Q: Which surface does this nanobody cover on MJ0858, an uncharacterized protein from Methanocaldococcus jannaschii?

Target: MNDKNVEFVATLISILTVKEALNSEMENFVKVRAAIDKRELKDDDKVAIFNINSTTSYQVFFIDKDTNIEELKEEFKKMNVRINYDSEQVLKRYIERLRIQNNSKPISNNNKQ

Starting nanobody: QLQLVESGGGLVQPGGSLRLSCEASGFPFRISIMGWYRQAPGKQRELVAYIRSGGSTNYADSVKGRFTISRDNAKNTVYLQMNSLRPEDTAIYYCAKILLNVDDDDYDYWGKGTPVTVSS

Predicted structure:
């Protein structure tokens, strides 16, 4: 209903391990604990935390080396939210770094594009 | 339109095996996280396993070593191979498209389910 051209923008706040998120003393992370338990994430798994238009609300996304950022963007689009461009680029670079670090057998010149 | 259709459930004796299948349509399956939930009578629905778009997997502790999740992106199908079945595995098993956003249960999509009964 309220589609009065209010633009909602997600800004990446941080990327935390599950362990870091569970040890947070901020009440905002109560939802993060429940979500991590729902997915049975492990201590070294990663979550990306976004703020929407400076609200007190956070959105938490599971990410790993296999995450396709286009699926994440589609999930935000369903909420009528777009990802801040700089946040998108930071997240892309982070995911690629995870892929390189976690590969047990890197393939030469693997950058697919 | 998103559809998830489970099959392969049935009655099996303890120690037996079953292979569940789920055909998916209406969304970009190749880049999605797919999983299986189960719900026993009188209990909450619980995650059993999921498989990420790149193939990495995660399992509930109760099924590790006995269950294997896999996917075939060419067929838009996810599988759950269940071995060494126990009466405790009796439940309705649901295929799911699991969202990256872990805050919002309303975005996980489930099929109708396929019942599995493990009994003598």
């Amino acid at each position: 209903m309220n589609d009065k051209n209010v633009e909602f923008v997600a800004t990446l706040i941080s990327i935390l391990t599950v362990k870091e998120a569970l040890n947070s003393e901020m009440e905002n992370f109560v939802k993060v604990r429940a979500a991590i338990d729902k997915r049975e994430l492990k201590d070294d798994d990663k979550v990306a935390i976004f703020n929407i238009n400076s609200t007190t609300s956070y959105q938490v996304f599971f990410i790993d080396k296999d995450t396709n950022i286009e699926e994440l963007k589609e999930e935000f689009k369903k909420m009528n939210v777009r990802i801040n461009y700089d946040s998108e680029q930071v997240l892309k670079r982070y995911i690629e770094r995870l892929r390189i670090q976690n590969n047990s057998k890197p393939i030469s010149n693997n950058n697919k594009q | 339109q998103l559809q998830l259709v489970e099959s392969g459930g049935g009655l099996v004796q303890p120690g037996g095996s079953l292979r569940l299948s789920c055909e998916a349509s209406g969304f970009p399956f190749r880049i999605s996280i797919m999983g299986w939930y189960r719900q026993a009578p009188g209990k909450q629905r619980e995650l059993v396993a999921y498989i990420r778009s790149g193939g990495s997997t995660n399992y509930a502790d109760s099924v590790k070593g006995r269950f294997t999740i896999s996917r075939d992106n060419a067929k838009n199908t996810v599988y759950l191979q269940m071995n060494s079945l126990r009466p405790e595995d009796t439940a309705i098993y649901y295929c799911a498209k699991i969202l990256l956003n872990v805050d919002d249960d309303d975005y996980d999509y489930w099929g109708k389910g396929t019942p599995v009964t493990v009994s003598s």

A: It covers strands carrying the target's Val60 and Phe62, along with charged helices, one bearing Lys38 and Arg39, another Glu71 and Glu75. All structures and binding effects here are predictions, and nothing is measured. Numbering is sequential along each chain, with no antibody scheme.

Q: What does Y50G do?

A: Tyr50 in CDR2 only grazes the target's Arg39, Leu41 and Phe62. The predicted effect is neutral, and the starting sequence remains the working design. Glycine makes no lasting contact and the pose shifts, so the ring seems dispensable in this arrangement.

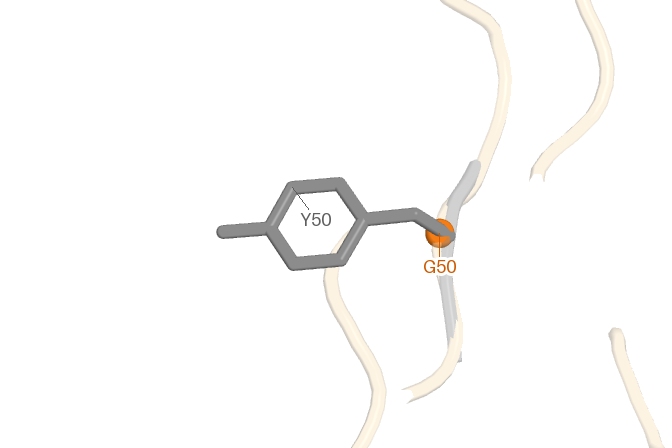
Y50G, old binder overlaid on the new pose, with old side chains gray, new ones orange and target residues blue, though none is near enough to draw here. Throughout, dashed lines are the polar contacts of just the one model drawn; the text follows the consensus of the predictions, so the two can differ.

Q: And N101S, in CDR3?

A: Asn101 hydrogen-bonds to the target's Gln59, rests against Phe61 and bonds to Glu75 through its backbone. The mutant is inferior by the score and is dropped. No reliable pose emerges; perhaps serine is too short to reach the same partners.

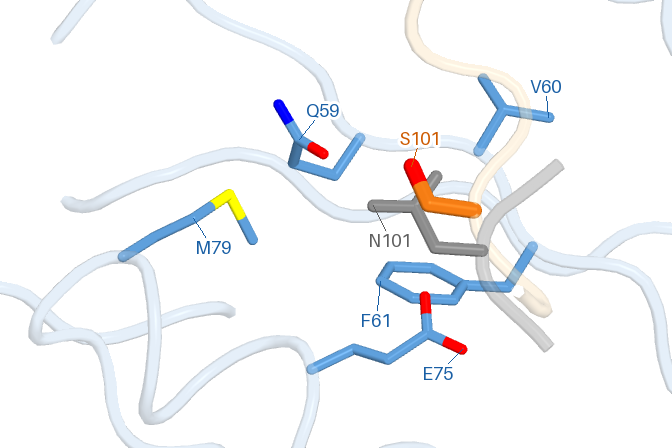
N101S with target Gln59, Val60, Phe61, Glu75 and Met79.

Q: What about P28I, R30S, I33L and I98V together?

A: In CDR1, Pro28 and Arg30 have no stable partner and Ile33 touches target Phe62; Ile98 in CDR3 touches target Arg39. The predicted effect is positive, making this the working design.

The pose shifts. Ile28 lies against the target's Glu71, Glu74, Glu75 and Lys78, Ser30 hydrogen-bonds to target Glu71, and Leu33 and Val98 keep the old partners. Fuller coverage of the acidic helix may outweigh a lost salt bridge from Arg52 to target Asp64, but this mutant isolates no single substitution.

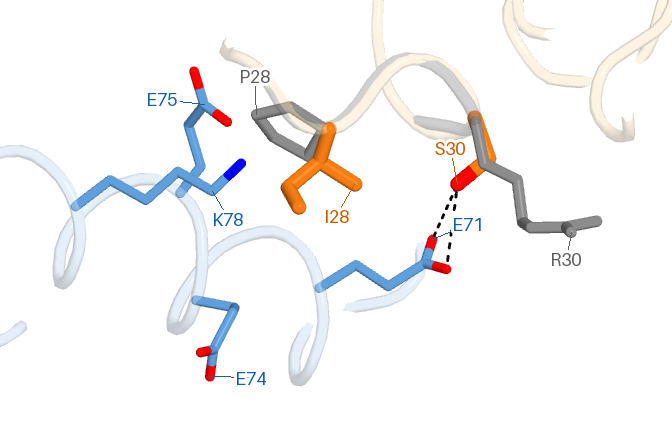
P28I and R30S with target Glu71, Glu74, Glu75 and Lys78, old binder overlaid on the new pose.

Q: How does Y50Q fare?

A: Tyr50 now sits against the target's Leu41 and hydrogen-bonds to its Asp45 and Lys42 backbone. By the score, the mutant is far inferior, and it has no dependable pose. Since glycine is tolerated in the starting design, the ring probably matters only once the shifted pose gives it these partners.

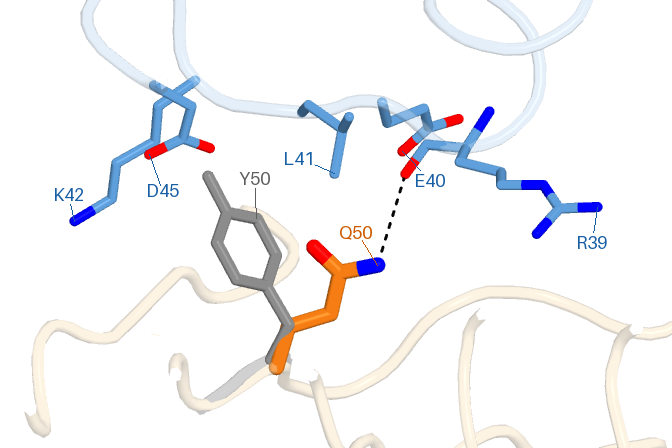
Y50Q with target Arg39, Glu40, Leu41, Lys42 and Asp45.

Q: What happens with S32A?

A: Ser32 in CDR1 makes no sustained contact with the target. The predicted effect is strongly negative. The binder's placement becomes uncertain, which the contacts do not explain; the hydroxyl might help shape the loop.

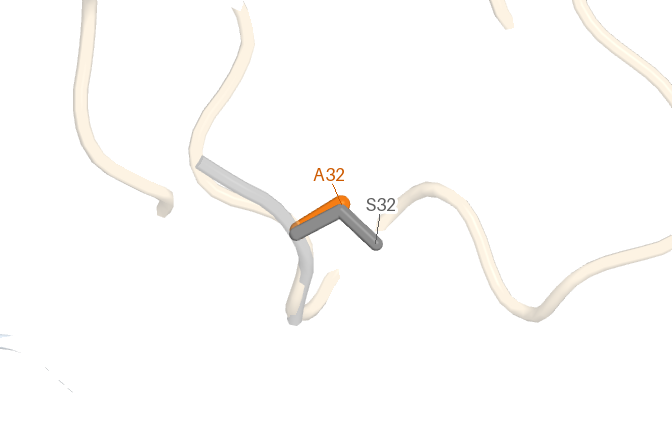
S32A, old binder overlaid on the new pose, with no target residue in range.

Q: And I28N, S30Y, L99I and L100H?

A: Ile28 and Ser30 hold the acidic helix. In CDR3, Leu99 nestles against the target's Ile36, Leu41 and Val60, while Leu100 skims its Gln59 and Val60. This combination is far inferior by the score and yields no trustworthy pose. Lost nonpolar surface or crowding by tyrosine could contribute, but the causes cannot be separated.

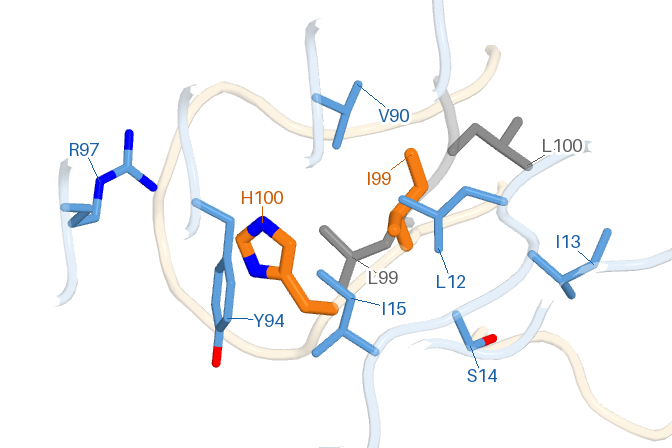
L99I and L100H with target Leu12, Ile13, Ile15 and Tyr94, old binder overlaid on the new pose.

Q: What comes of Y107N?

A: Tyr107 in CDR3 has no regular target partner at this stage. The mutant is superior by the score and becomes the working design. Asn107 has no partner either, but Leu33 gains target Leu41 and Trp110 gains target Arg39, while Val102 leaves target Ala35. The benefit is presumably indirect.

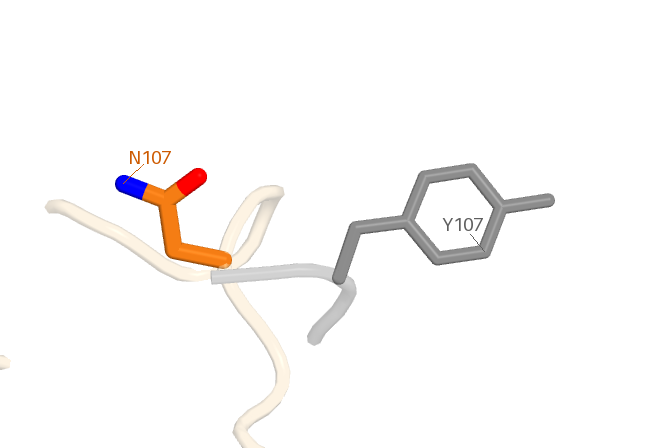
Y107N, with no target residue close enough to draw.

Q: And A96D?

A: Ala96, at the base of CDR3, does not engage the target. Here the predicted effect is positive, and the substitution is carried forward. Asp96 forms a salt bridge with target Arg39. Pairing a carboxylate with that positive side chain likely outweighs the losses, which include the Leu33 and Trp110 contacts just gained.

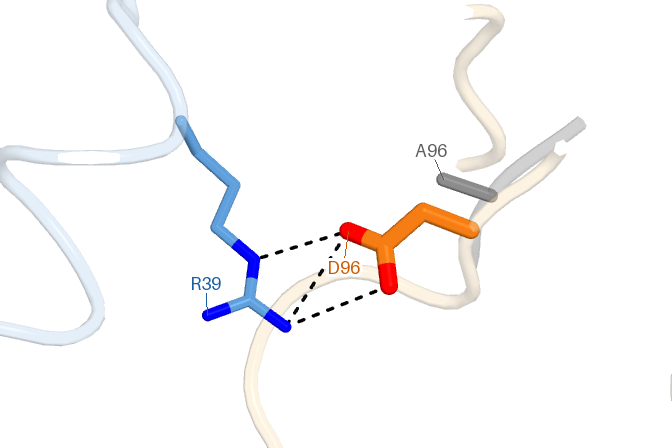
A96D with target Arg39.

Q: What does I28L do?

A: Ile28 lies on the target's Glu71, Glu74 and Glu75, with a backbone hydrogen bond to Glu75. Leucine is inferior by the score, so isoleucine stays. Leu28 keeps the hydrogen bond but loses target Glu74. Branching nearer the backbone may fit better against the carbon stems of these glutamates.

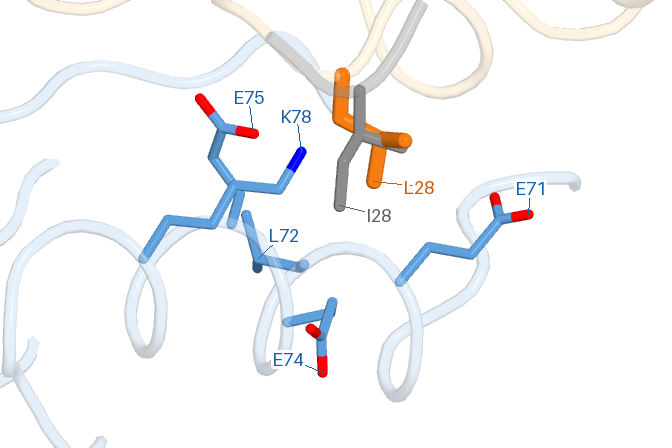
I28L with target Glu71, Leu72, Glu74, Glu75 and Lys78.

Q: How about R52E, G54S, V98W and V102L?

A: In CDR2, Arg52 pairs with target Asp45 and leans on Phe62, while Gly54 brushes target Asp64 and Asp66. In CDR3, Val98 touches target Arg39 and Leu41, and Val102 touches target Lys31 and Val32. The predicted effect is large and negative, with no credible pose. Glu52 could repel target Asp45, and tryptophan may be too bulky, though neither is tested alone.

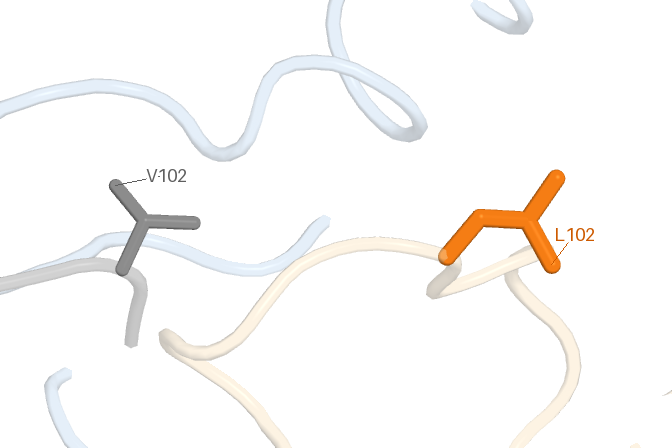
V102L, old binder overlaid on the new pose, with no target residue in range.

Q: And I28L, R52K, D103N and D108E?

A: Ile28 and Arg52 have the partners just described. In CDR3, Asp103 touches target Ser57 and Asp108 forms a salt bridge with target Lys38. By the score this mutant is inferior, and it is set aside.

Leu28 meets the target's Phe61 and Glu75, and Lys52 keeps target Asp45 but loses Phe62. Asn103 gains hydrogen bonds to target Lys31 and Thr56, whereas Glu108 loses the salt bridge. Conserving charge apparently does not conserve fit, although I28L, unfavorable alone, may account for the decline.

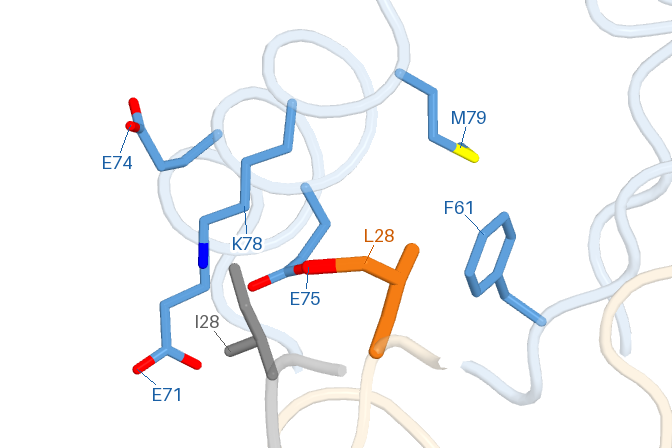
I28L with target Phe61, Glu71, Glu74, Glu75, Lys78 and Met79.

Q: What happens with V102R?

A: Val102 rests on the target's Lys31 and Val32. The predicted effect is sharply negative. No pose can be relied on; plausibly, a long positive side chain suits neither a small nonpolar contact nor the neighboring lysine.

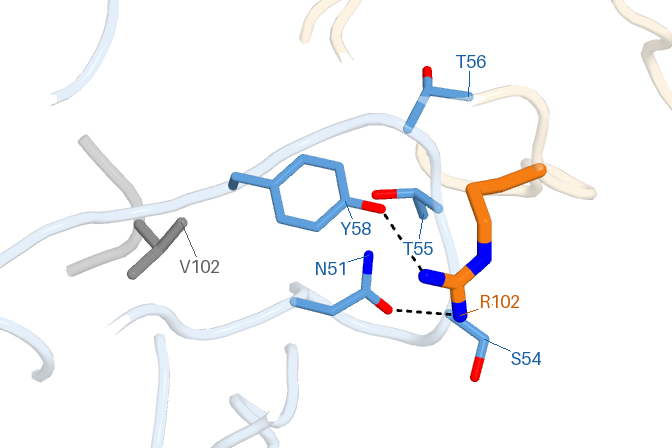
V102R with target Asn51, Ser54, Thr55, Thr56 and Tyr58, old binder overlaid on the new pose.

Q: What about I31R, S53H, N58D and V102D?

A: Ile31 in CDR1 sits against target Glu71, Leu72 and Glu75. In CDR2, Ser53 skims target Asp64, Asp66 and Thr67, and Asn58 touches target Lys42. Val102 has the same partners as before. The mutant is far inferior by the score, with its placement unresolved. Putting charges at two nonpolar contacts is a possible cause, though any of the substitutions could contribute.

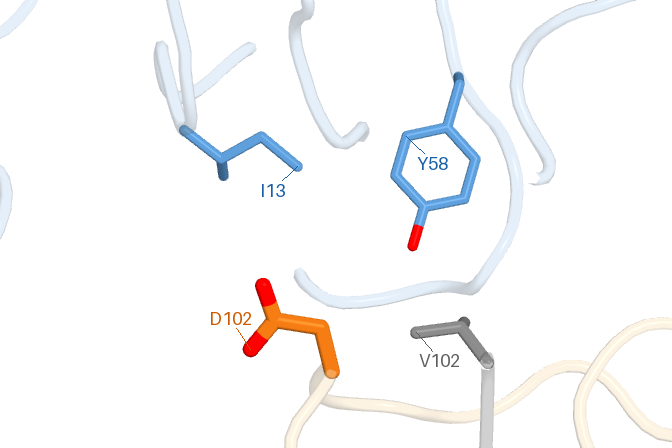
V102D with target Ile13 and Tyr58, old binder overlaid on the new pose.

Q: And I28L, R52K, N58D and D96A?

A: The old residues meet, respectively, the target's acidic helix, Asp45, Lys42 and Arg39. A strongly negative predicted effect follows, without a convincing pose. Leu28 and Ala96 each trail the current residue in single comparisons, so their costs may add up; the share of the other two is unknown.

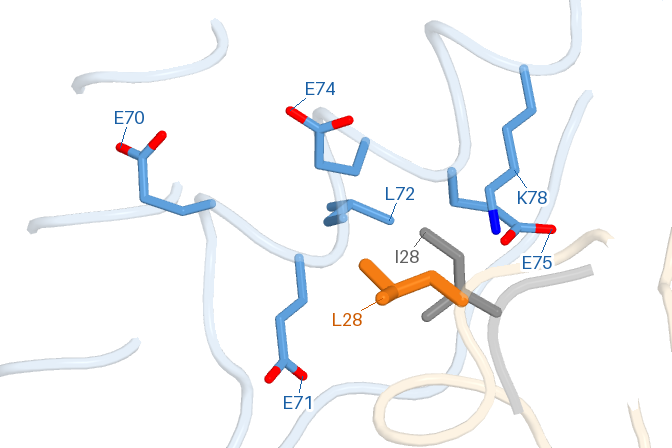
I28L with target Glu70, Glu71, Leu72, Glu74, Glu75 and Lys78.

Q: How does L33I fare?

A: Leu33 lies against target Phe62. Restoring the starting isoleucine is inferior by the score, so leucine stays. Ile33 still reaches that ring, but Arg52 loses it, and packing of Ile28 on target Glu75 and Val98 on target Arg39 disappears despite gains elsewhere. Leucine's shape may help seat the surrounding loops.

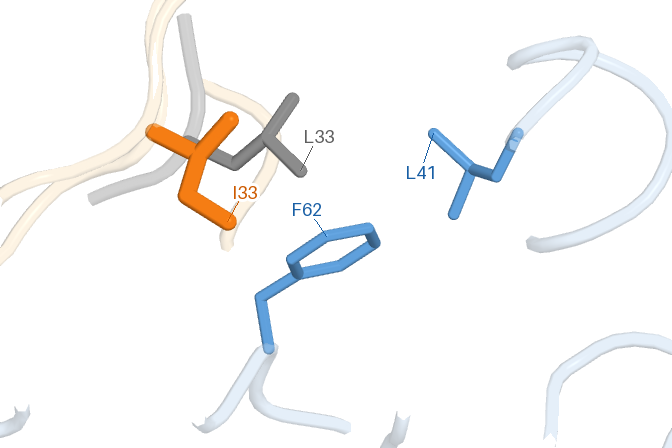
L33I with target Leu41 and Phe62.

Q: What does L100F do?

A: Leu100 makes only glancing contact with target Val60. The mutant is about level by the score and is not adopted. Phe100 settles against the target's Ala35 and Val60 and forms a backbone hydrogen bond with the latter. Losses elsewhere, including Ile28 on target Glu74, may cancel the gain.

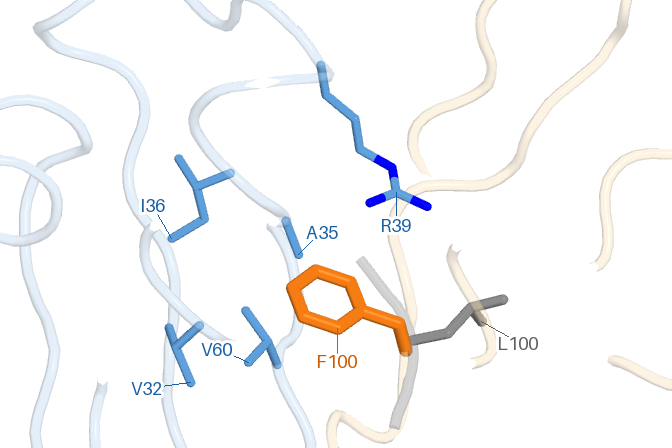
L100F with target Val32, Ala35, Ile36, Arg39 and Val60.

Q: And N58Y?

A: Asn58 touches target Lys42. The predicted effect is roughly neutral, leaving the working design unchanged. Tyrosine rests on the same lysine, so the larger ring seems to add little.

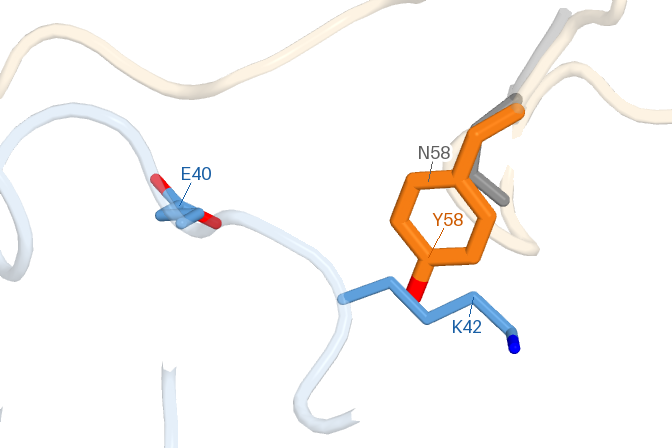
N58Y with target Glu40 and Lys42.

Q: Which design comes out best overall?

A: The one carrying P28I, R30S, I33L, A96D, I98V and Y107N. It is far superior to the start by the score, although confidence in its predicted interface is only moderate.

Final nanobody: QLQLVESGGGLVQPGGSLRLSCEASGFIFSISLMGWYRQAPGKQRELVAYIRSGGSTNYADSVKGRFTISRDNAKNTVYLQMNSLRPEDTAIYYCDKVLLNVDDDDNDYWGKGTPVTVSS

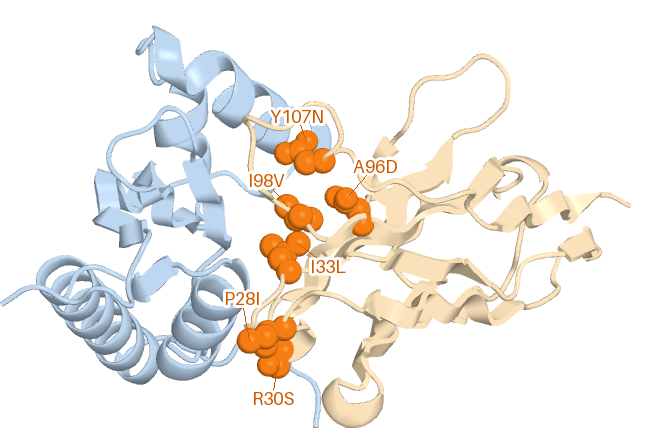
The whole final complex, target pale blue and binder pale orange, with side chains that differ from the start as orange spheres.

Q: What does this target want from a binder?

A: The predictions favor compact nonpolar side chains supported by specific charge pairs. Single substitutions give the clearest case for Ile28 on the acidic helix, Leu33 on target Phe62 and Asp96 opposite target Arg39. They also support Val102 against target Lys31 and Val32 and, in the shifted pose, Tyr50 beside target Leu41 and Asp45. Ser32 and Asn107 are preferred without steady contacts, and Asn101 is preferred to serine.

With less direct support, the modelled interface uses nonpolar Ile31, Val98 and Leu99, a hydrogen bond from Ser30, and salt bridges from Arg52, Lys97 and Asp108 to the target's Asp45, Glu75 and Lys38, respectively. Binder positions 58 and 100 accept an aromatic ring without clear benefit.

The predictions argue against charge at binder position 102, and against treating leucine and isoleucine as interchangeable at 28 and 33, where side-chain shape appears to matter.